Side-chain substitutions in a nanobody directed at a PemK/MazF family toxin

The surface covered by the nanobody lay on a type II toxin-antitoxin system PemK/MazF family toxin, and comprised a largely hydrophobic helix near the C-terminus together with neighbouring strands and loops. Every structure and effect described here was predicted, and none rests on a binding measurement.

Target sequence: MKPYQRGDVVIIDVPIPASGHVQGGKRPWVIVQNNMGNQFSPTSIVVPLTTKMKRLEMPTHVAFVWENLEQSMVECEQVRVIDITEDWKYVCTLPPQIMSHIDTALRNAFFYGGGVTDGE

Starting binder sequence: QLQLVESGGGLVQAGGSMRLSCAASGSIINLILGWHRQAPGKQRELVAAILASLIFYDDSVKGRFTISRDNTKNTVYLQMNSLKVEDTAVYYCARIRFGGEGPRYYWGQGTQVTVSS

This is the structural model for those sequences.
Amino acid sequence: MKPYQRGDVVIIDVPIPASGHVQGGKRPWVIVQNNMGNQFSPTSIVVPLTTKMKRLEMPTHVAFVWENLEQSMVECEQVRVIDITEDWKYVCTLPPQIMSHIDTALRNAFFYGGGVTDGE
Amino acid sequence: QLQLVESGGGLVQAGGSMRLSCAASGSIINLILGWHRQAPGKQRELVAAILASLIFYDDSVKGRFTISRDNTKNTVYLQMNSLKVEDTAVYYCARIRFGGEGPRYYWGQGTQVTVSS
Repeated sequence: MKPYQRGDVVIIDVPIPASGHVQGGKRPWVIVQNNMGNQFSPTSIVVPLTTKMKRLEMPTHVAFVWENLEQSMVECEQVRVIDITEDWKYVCTLPPQIMSHIDTALRNAFFYGGGVTDGE
Repeated sequence: QLQLVESGGGLVQAGGSMRLSCAASGSIINLILGWHRQAPGKQRELVAAILASLIFYDDSVKGRFTISRDNTKNTVYLQMNSLKVEDTAVYYCARIRFGGEGPRYYWGQGTQVTVSS
């Protein structure tokens, strides 16, 4: 199995959680792990893509259009560590400009708890 | 449940340096770890986080603090340089988990850092 790289969009089938608040099912994810981790780790760090353009103003969301993808939005507040499996399907690799916005949004997920709102 | 124990705090003069350690009771490989601090009367705030190769710093400490980890010792470090009086706080090591509702935290007991002018 070839190592995936940072910026790869990969189709992953994640079980739908009982809570209903966490992204699940068969959908695309962006790899945000660095390439040393991608080469040597049995897990990866991923963020989900959705075609539902809700809450575009949130600092943890990045909307874009790229190659064969429908207009998509990354939800960095849903960053996860998951096991790499042979069932992953490569789709495309995002360009550095989009990854730069994802880096910023990912930082915001840590420092602003999925958004900057009153009552934090 | 993973246990986290901070050490290395104490009294330090402004401009000085200090290194905090966070010993985990088990493997920290593939875990998301961070340091938070809480000054008197303030909310606990994230100072630095390490997510495999991804490292994030609060703007107030960037360039002065360095988070690192040693997976063979199950330990996370915070090297604090050029300390200021406003860095005075209880520092907490945390395991950070994302579950889709944002981050959740599993805290150590904390270690006091006091920076005197």

Residues are numbered sequentially along each chain, without an antibody scheme. At the start, binder residues I32, L46, A49, L51, F56, I96 and F98 surrounded F110 of the target helix, and binder D59 formed a salt bridge with target R107. Each trial was made on the best design so far, termed the baseline.

In trial 1, S53T+G100E left predicted potency about equal to that of the baseline, and was not kept. In CDR2, S53 had hydrogen-bonded to target N34, which threonine only grazed. In CDR3, G100 had been marginal, and glutamate found no stable partner. The serine's hydrogen bond therefore seemed dispensable.

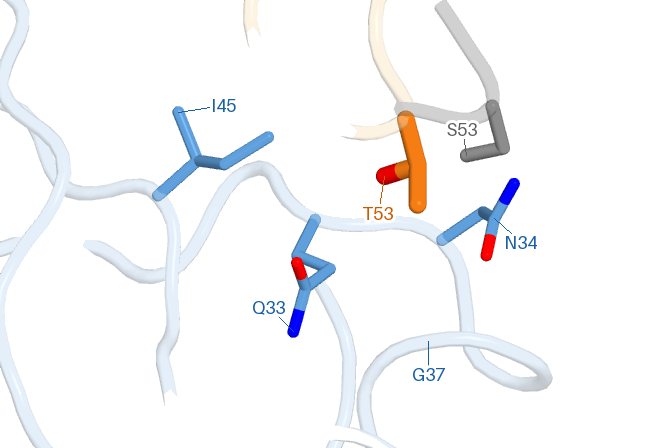
S53T beside target Q33, N34, G37 and I45, with the old side chain gray, the new one orange and target residues blue. Only one of the repeated predictions is pictured each time, with dashes for its possible hydrogen bonds; only those that persist from model to model count as bonds in the text.

By the model's reckoning, A49K+D58S (trial 2) was a far weaker binder than the baseline. These CDR2 residues had rested against target F110 and F111, respectively, and the variant could not be placed reliably. A long, charged lysine probably suited the aromatic patch poorly, although losing D58 may also have mattered.

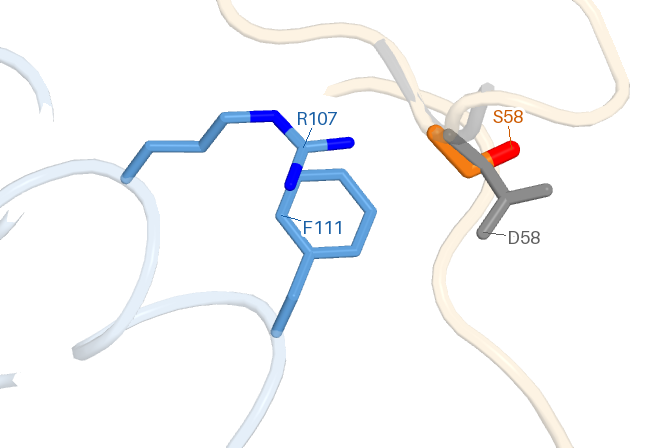
D58S, laid onto the earlier design's pose, with target R107 and F111.

The N30Q+Y106S variant (trial 3) was predicted to bind better and became the baseline. In CDR1, the longer amide exchanged a hydrogen bond to target T43 for one to D83. In CDR3, Y106 had lacked a stable contact and serine merely brushed target D118, but binder R97 gained a salt bridge to D118, while binder P103 met target G115 and formed a backbone hydrogen bond with V116. Either mutation could have supplied the benefit.

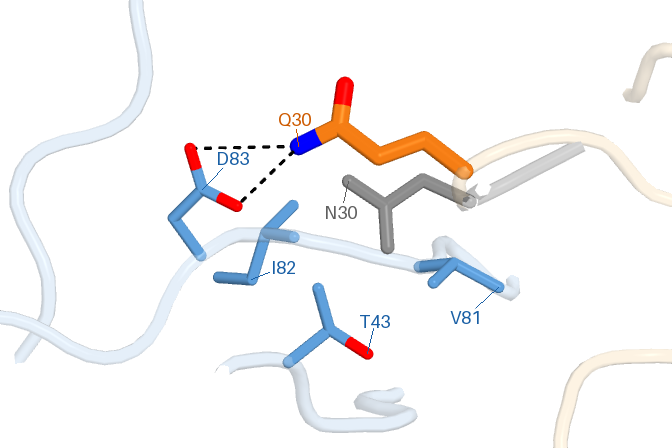
N30Q, with the old binder laid onto the new pose, beside target T43, V81, I82 and D83.

For I96W+G99Y (trial 4), computed affinity declined from the baseline. Within CDR3, tryptophan kept the isoleucine's contact with target F110, and tyrosine lay against target H21, which glycine had scarcely reached. However, binder Q30, L51 and S53 lost their respective interactions with target D83, I45 and N34, suggesting that the added bulk disturbed the other loops.

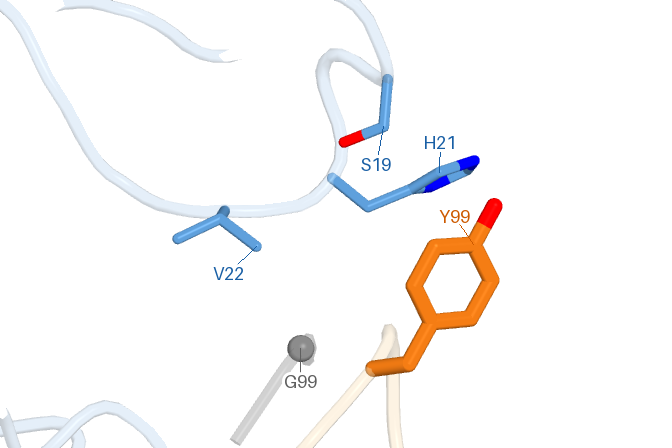
G99Y with target S19, H21 and V22.

With L54V+Y105H in place (trial 5), the modelled target was engaged worse than by the baseline. The shorter valine in CDR2 retained target I45 but lost target V32. In CDR3, histidine hydrogen-bonded to target D118, whereas Y105 had touched G115 and paired its backbone with V116 and D118. The salt bridge from binder R97 also disappeared, so either loop may have loosened.

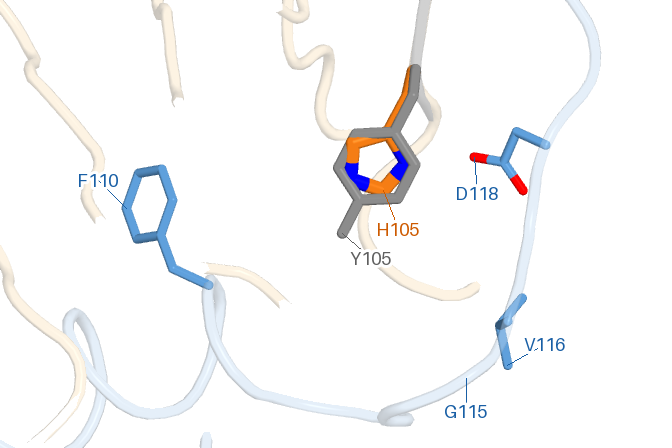
Y105H with target F110, G115, V116 and D118.

S106P (trial 6) rendered the binder far less potent in prediction, with no dependable binding geometry. The CDR3 serine had hardly touched target D118, so direct contacts did not explain the loss. Proline, which restricts the backbone and lacks an amide hydrogen, may have distorted the base of the loop.

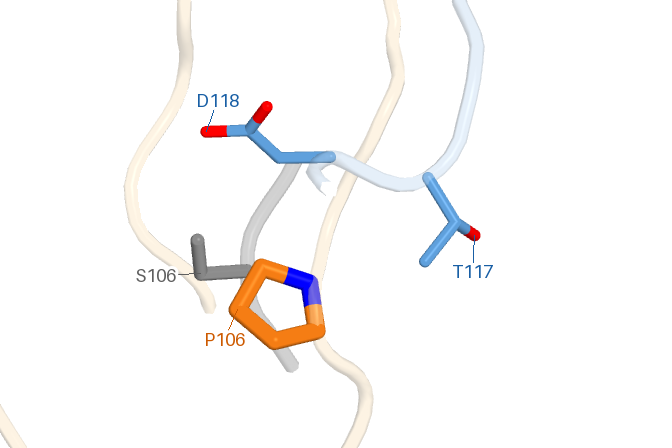
S106P, laid onto the earlier design's pose, with target T117 and D118.

The model judged P103N (trial 7) a stronger binder, and it was carried forward. The CDR3 proline had lain along target G113 to G115, with a backbone bond to V116. Asparagine stayed against G113 and hydrogen-bonded to the backbone of target A109, plausibly supplying a donor that proline could not. The pose also shifted: binder L54 reached target F110, while binder Q30, L51 and S53 lost their interactions with target D83, I45 and N34.

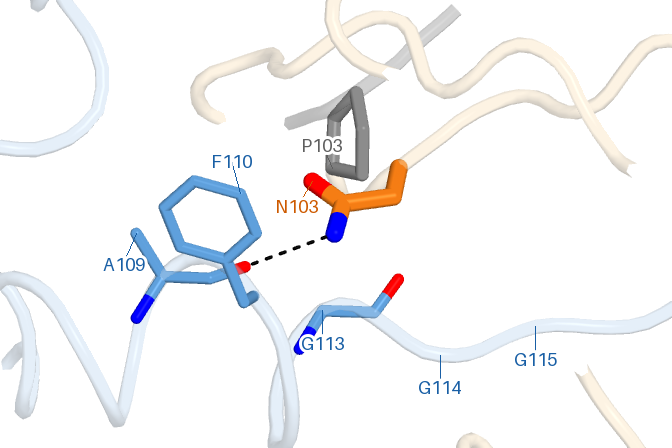
P103N with target A109, F110, G113, G114 and G115.

The F56W variant (trial 8) was expected to bind far worse than the baseline. In CDR2, F56 had fitted against target L106, R107 and F110, whereas tryptophan yielded no credible complex. The larger indole was probably too bulky for this face of the helix.

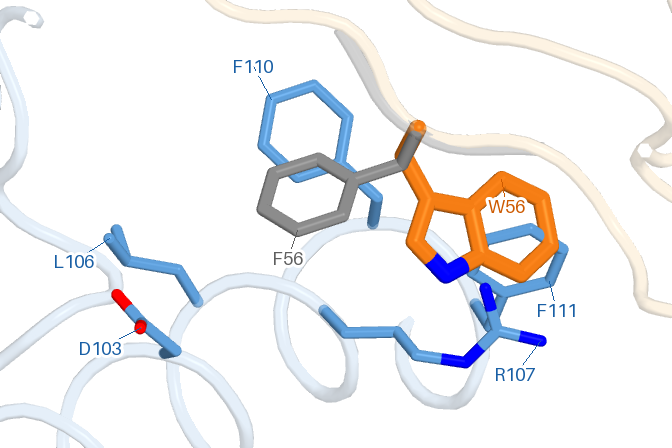
F56W, laid onto the earlier design's pose, with target D103, L106, R107, F110 and F111.

For F56M+N103Q (trial 9), computed affinity showed little departure from the baseline, which was retained. Methionine preserved the phenylalanine's helix contacts and added target F111. Glutamine kept the hydrogen bond to target A109 but no longer lay against G113. Both mutations may have been neutral, or their effects may have cancelled.

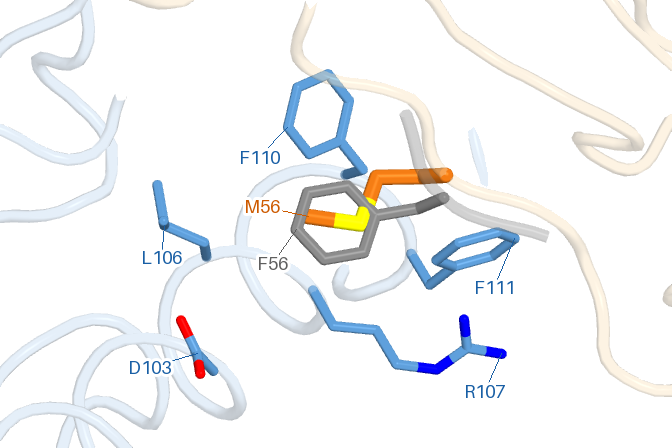
F56M with target D103, L106, R107, F110 and F111.

With I50W in place (trial 10), predicted engagement was far worse than for the baseline, and the binder's position became uncertain. This CDR2 isoleucine had only skimmed target F110, a contact too slight to account for the result. Tryptophan may instead have disrupted the nanobody's own packing.

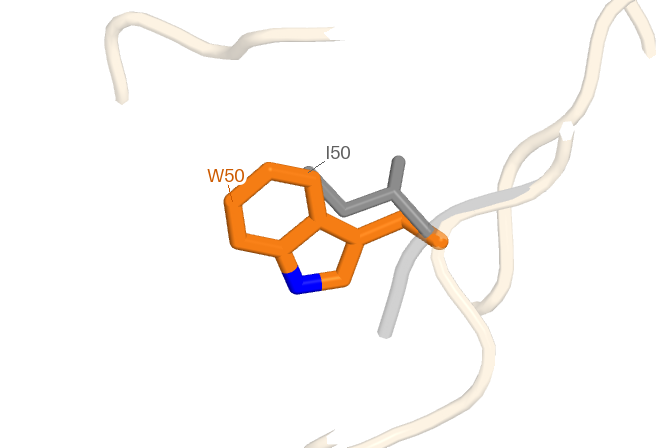
I50W, laid onto the earlier design's pose, with no target residue near enough to be drawn.

A49F+Y57F (trial 11) made the modelled binder far less potent than the baseline and gave no trustworthy pose. In CDR2, A49 had sat against target F110, and Y57 had bonded through its backbone to target R107. Because phenylalanine could preserve a backbone bond, crowding at position 49 was the likelier cause, consistent with trial 2, although neither trial isolated it.

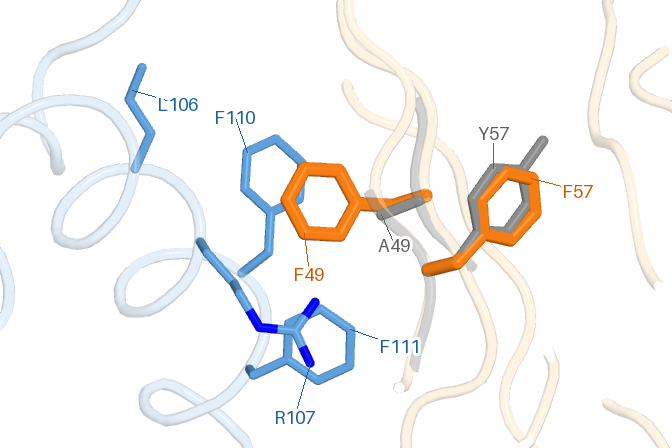
A49F+Y57F, laid onto the earlier design's pose, with target L106, R107, F110 and F111.

By the model's estimate, Y105F (trial 12) was about as good a binder as the baseline, and it was not adopted. The CDR3 tyrosine had touched target G114 and hydrogen-bonded to its backbone, whereas phenylalanine made no lasting contact. A new bond from binder N103 to the backbone of target F110 may have compensated.

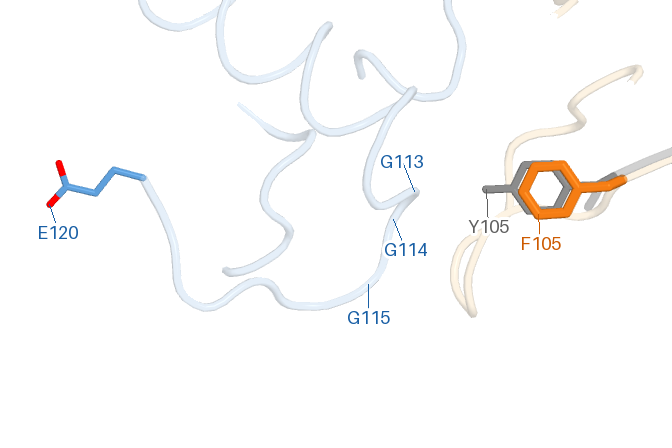
Y105F with target G113, G114, G115 and E120.

The L54S+F98L variant (trial 13) was predicted to bind far worse than the baseline, and no reliable complex emerged. In CDR2, L54 had covered target I45, L106 and F110, while F98 in CDR3 had spanned target E77, V79, A109 and F110. Both mutations reduced the nonpolar surface bridging the helix and its surroundings, a plausible cause that could not be apportioned between them.

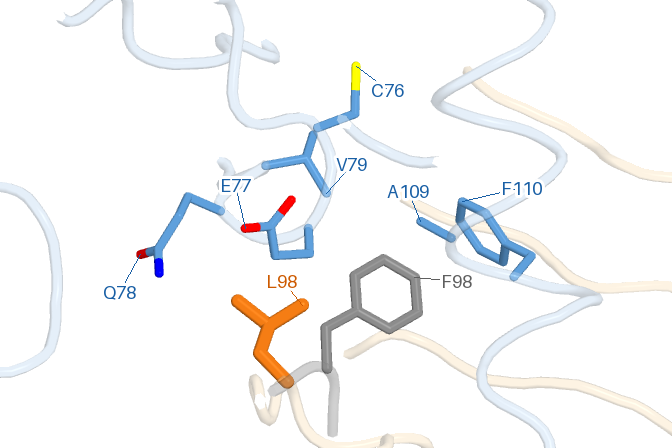
F98L, laid onto the earlier design's pose, with target C76, E77, Q78, V79, A109 and F110.

For F56R (trial 14), computed affinity fell far below the baseline, leaving the pose unresolved. The phenyl ring had offered a nonpolar face to target L106, R107 and F110. Arginine would presumably have buried a positive charge there, close to that of R107.

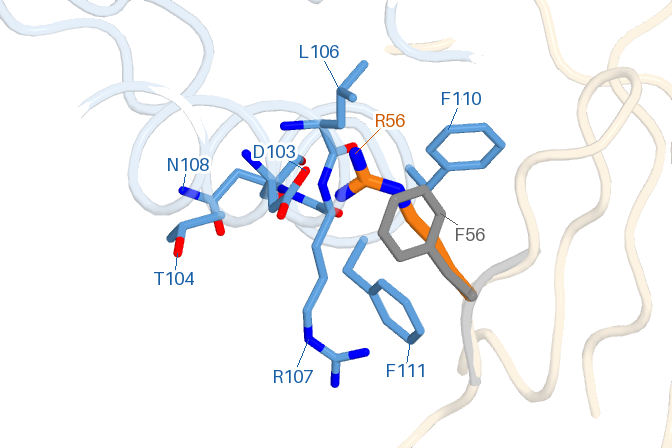
F56R, laid onto the earlier design's pose, with target D103, T104, L106, R107, N108, F110 and F111.

With I32V+F56M in place (trial 15), the target was predicted to be engaged better, and this variant became the baseline. In CDR1, valine maintained the isoleucine's contact with target F110 using less volume, while methionine again extended the helix contacts to F111. The pair may have let the helix settle more comfortably, but neither mutation was tested alone.

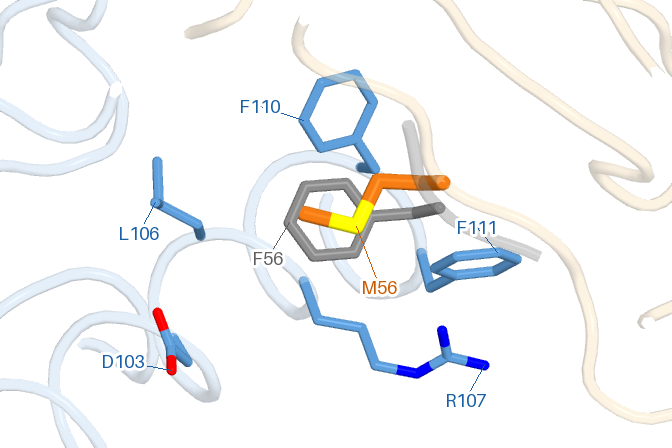
F56M beside target D103, L106, R107, F110 and F111.

V32F (trial 16) left the binder far less potent than the baseline in prediction, without a convincing pose. The CDR1 valine had lain directly against target F110. Since isoleucine had also fitted there, the aromatic ring probably exceeded the available space.

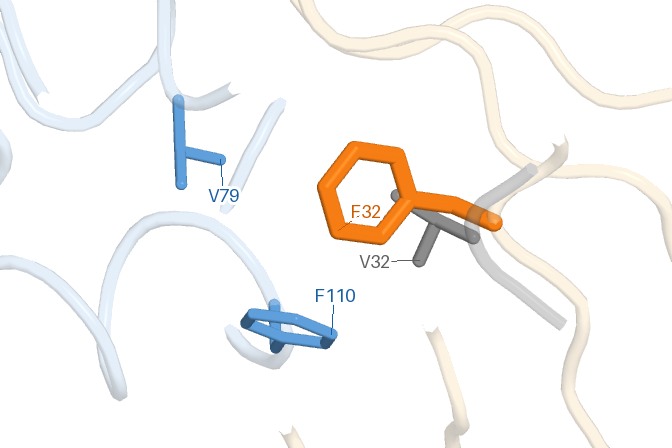
V32F, laid onto the earlier design's pose, with target V79 and F110.

The best design overall was that of trial 15. It carried N30Q+I32V+F56M+P103N+Y106S and was predicted to bind far better than the start, with a confidently modelled interface.

Final binder sequence: QLQLVESGGGLVQAGGSMRLSCAASGSIIQLVLGWHRQAPGKQRELVAAILASLIMYDDSVKGRFTISRDNTKNTVYLQMNSLKVEDTAVYYCARIRFGGEGNRYSWGQGTQVTVSS

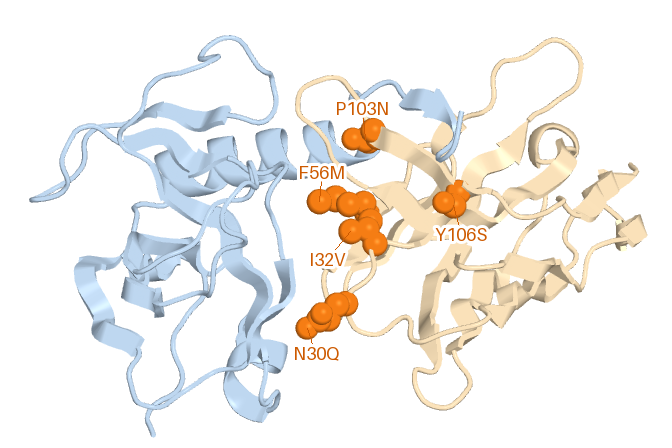
The whole final complex, with the target pale blue, the binder pale orange and side chains that differ from the start as orange spheres.

Taken together, the predictions favored a closely fitted hydrophobic cradle around target F110 and F111. On the binder, this meant a compact aliphatic residue at 32, alanine at 49, methionine or phenylalanine at 56, and retention of L46, L54 and F98, with L51 and A52 covering nearby target V79, V81 and I45. At the rim, they favored an amide at binder position 103 to bond with the backbone of target A109, accompanied by salt bridges from binder D59 and E101 to target R107 and R55, respectively. They disfavored large aromatics at binder positions 32 and 50, tryptophan or arginine at 56, and proline at 106. On the weaker evidence of paired mutations, they also argued against enlarging binder residues 49 and 96 or shrinking 54 and 98.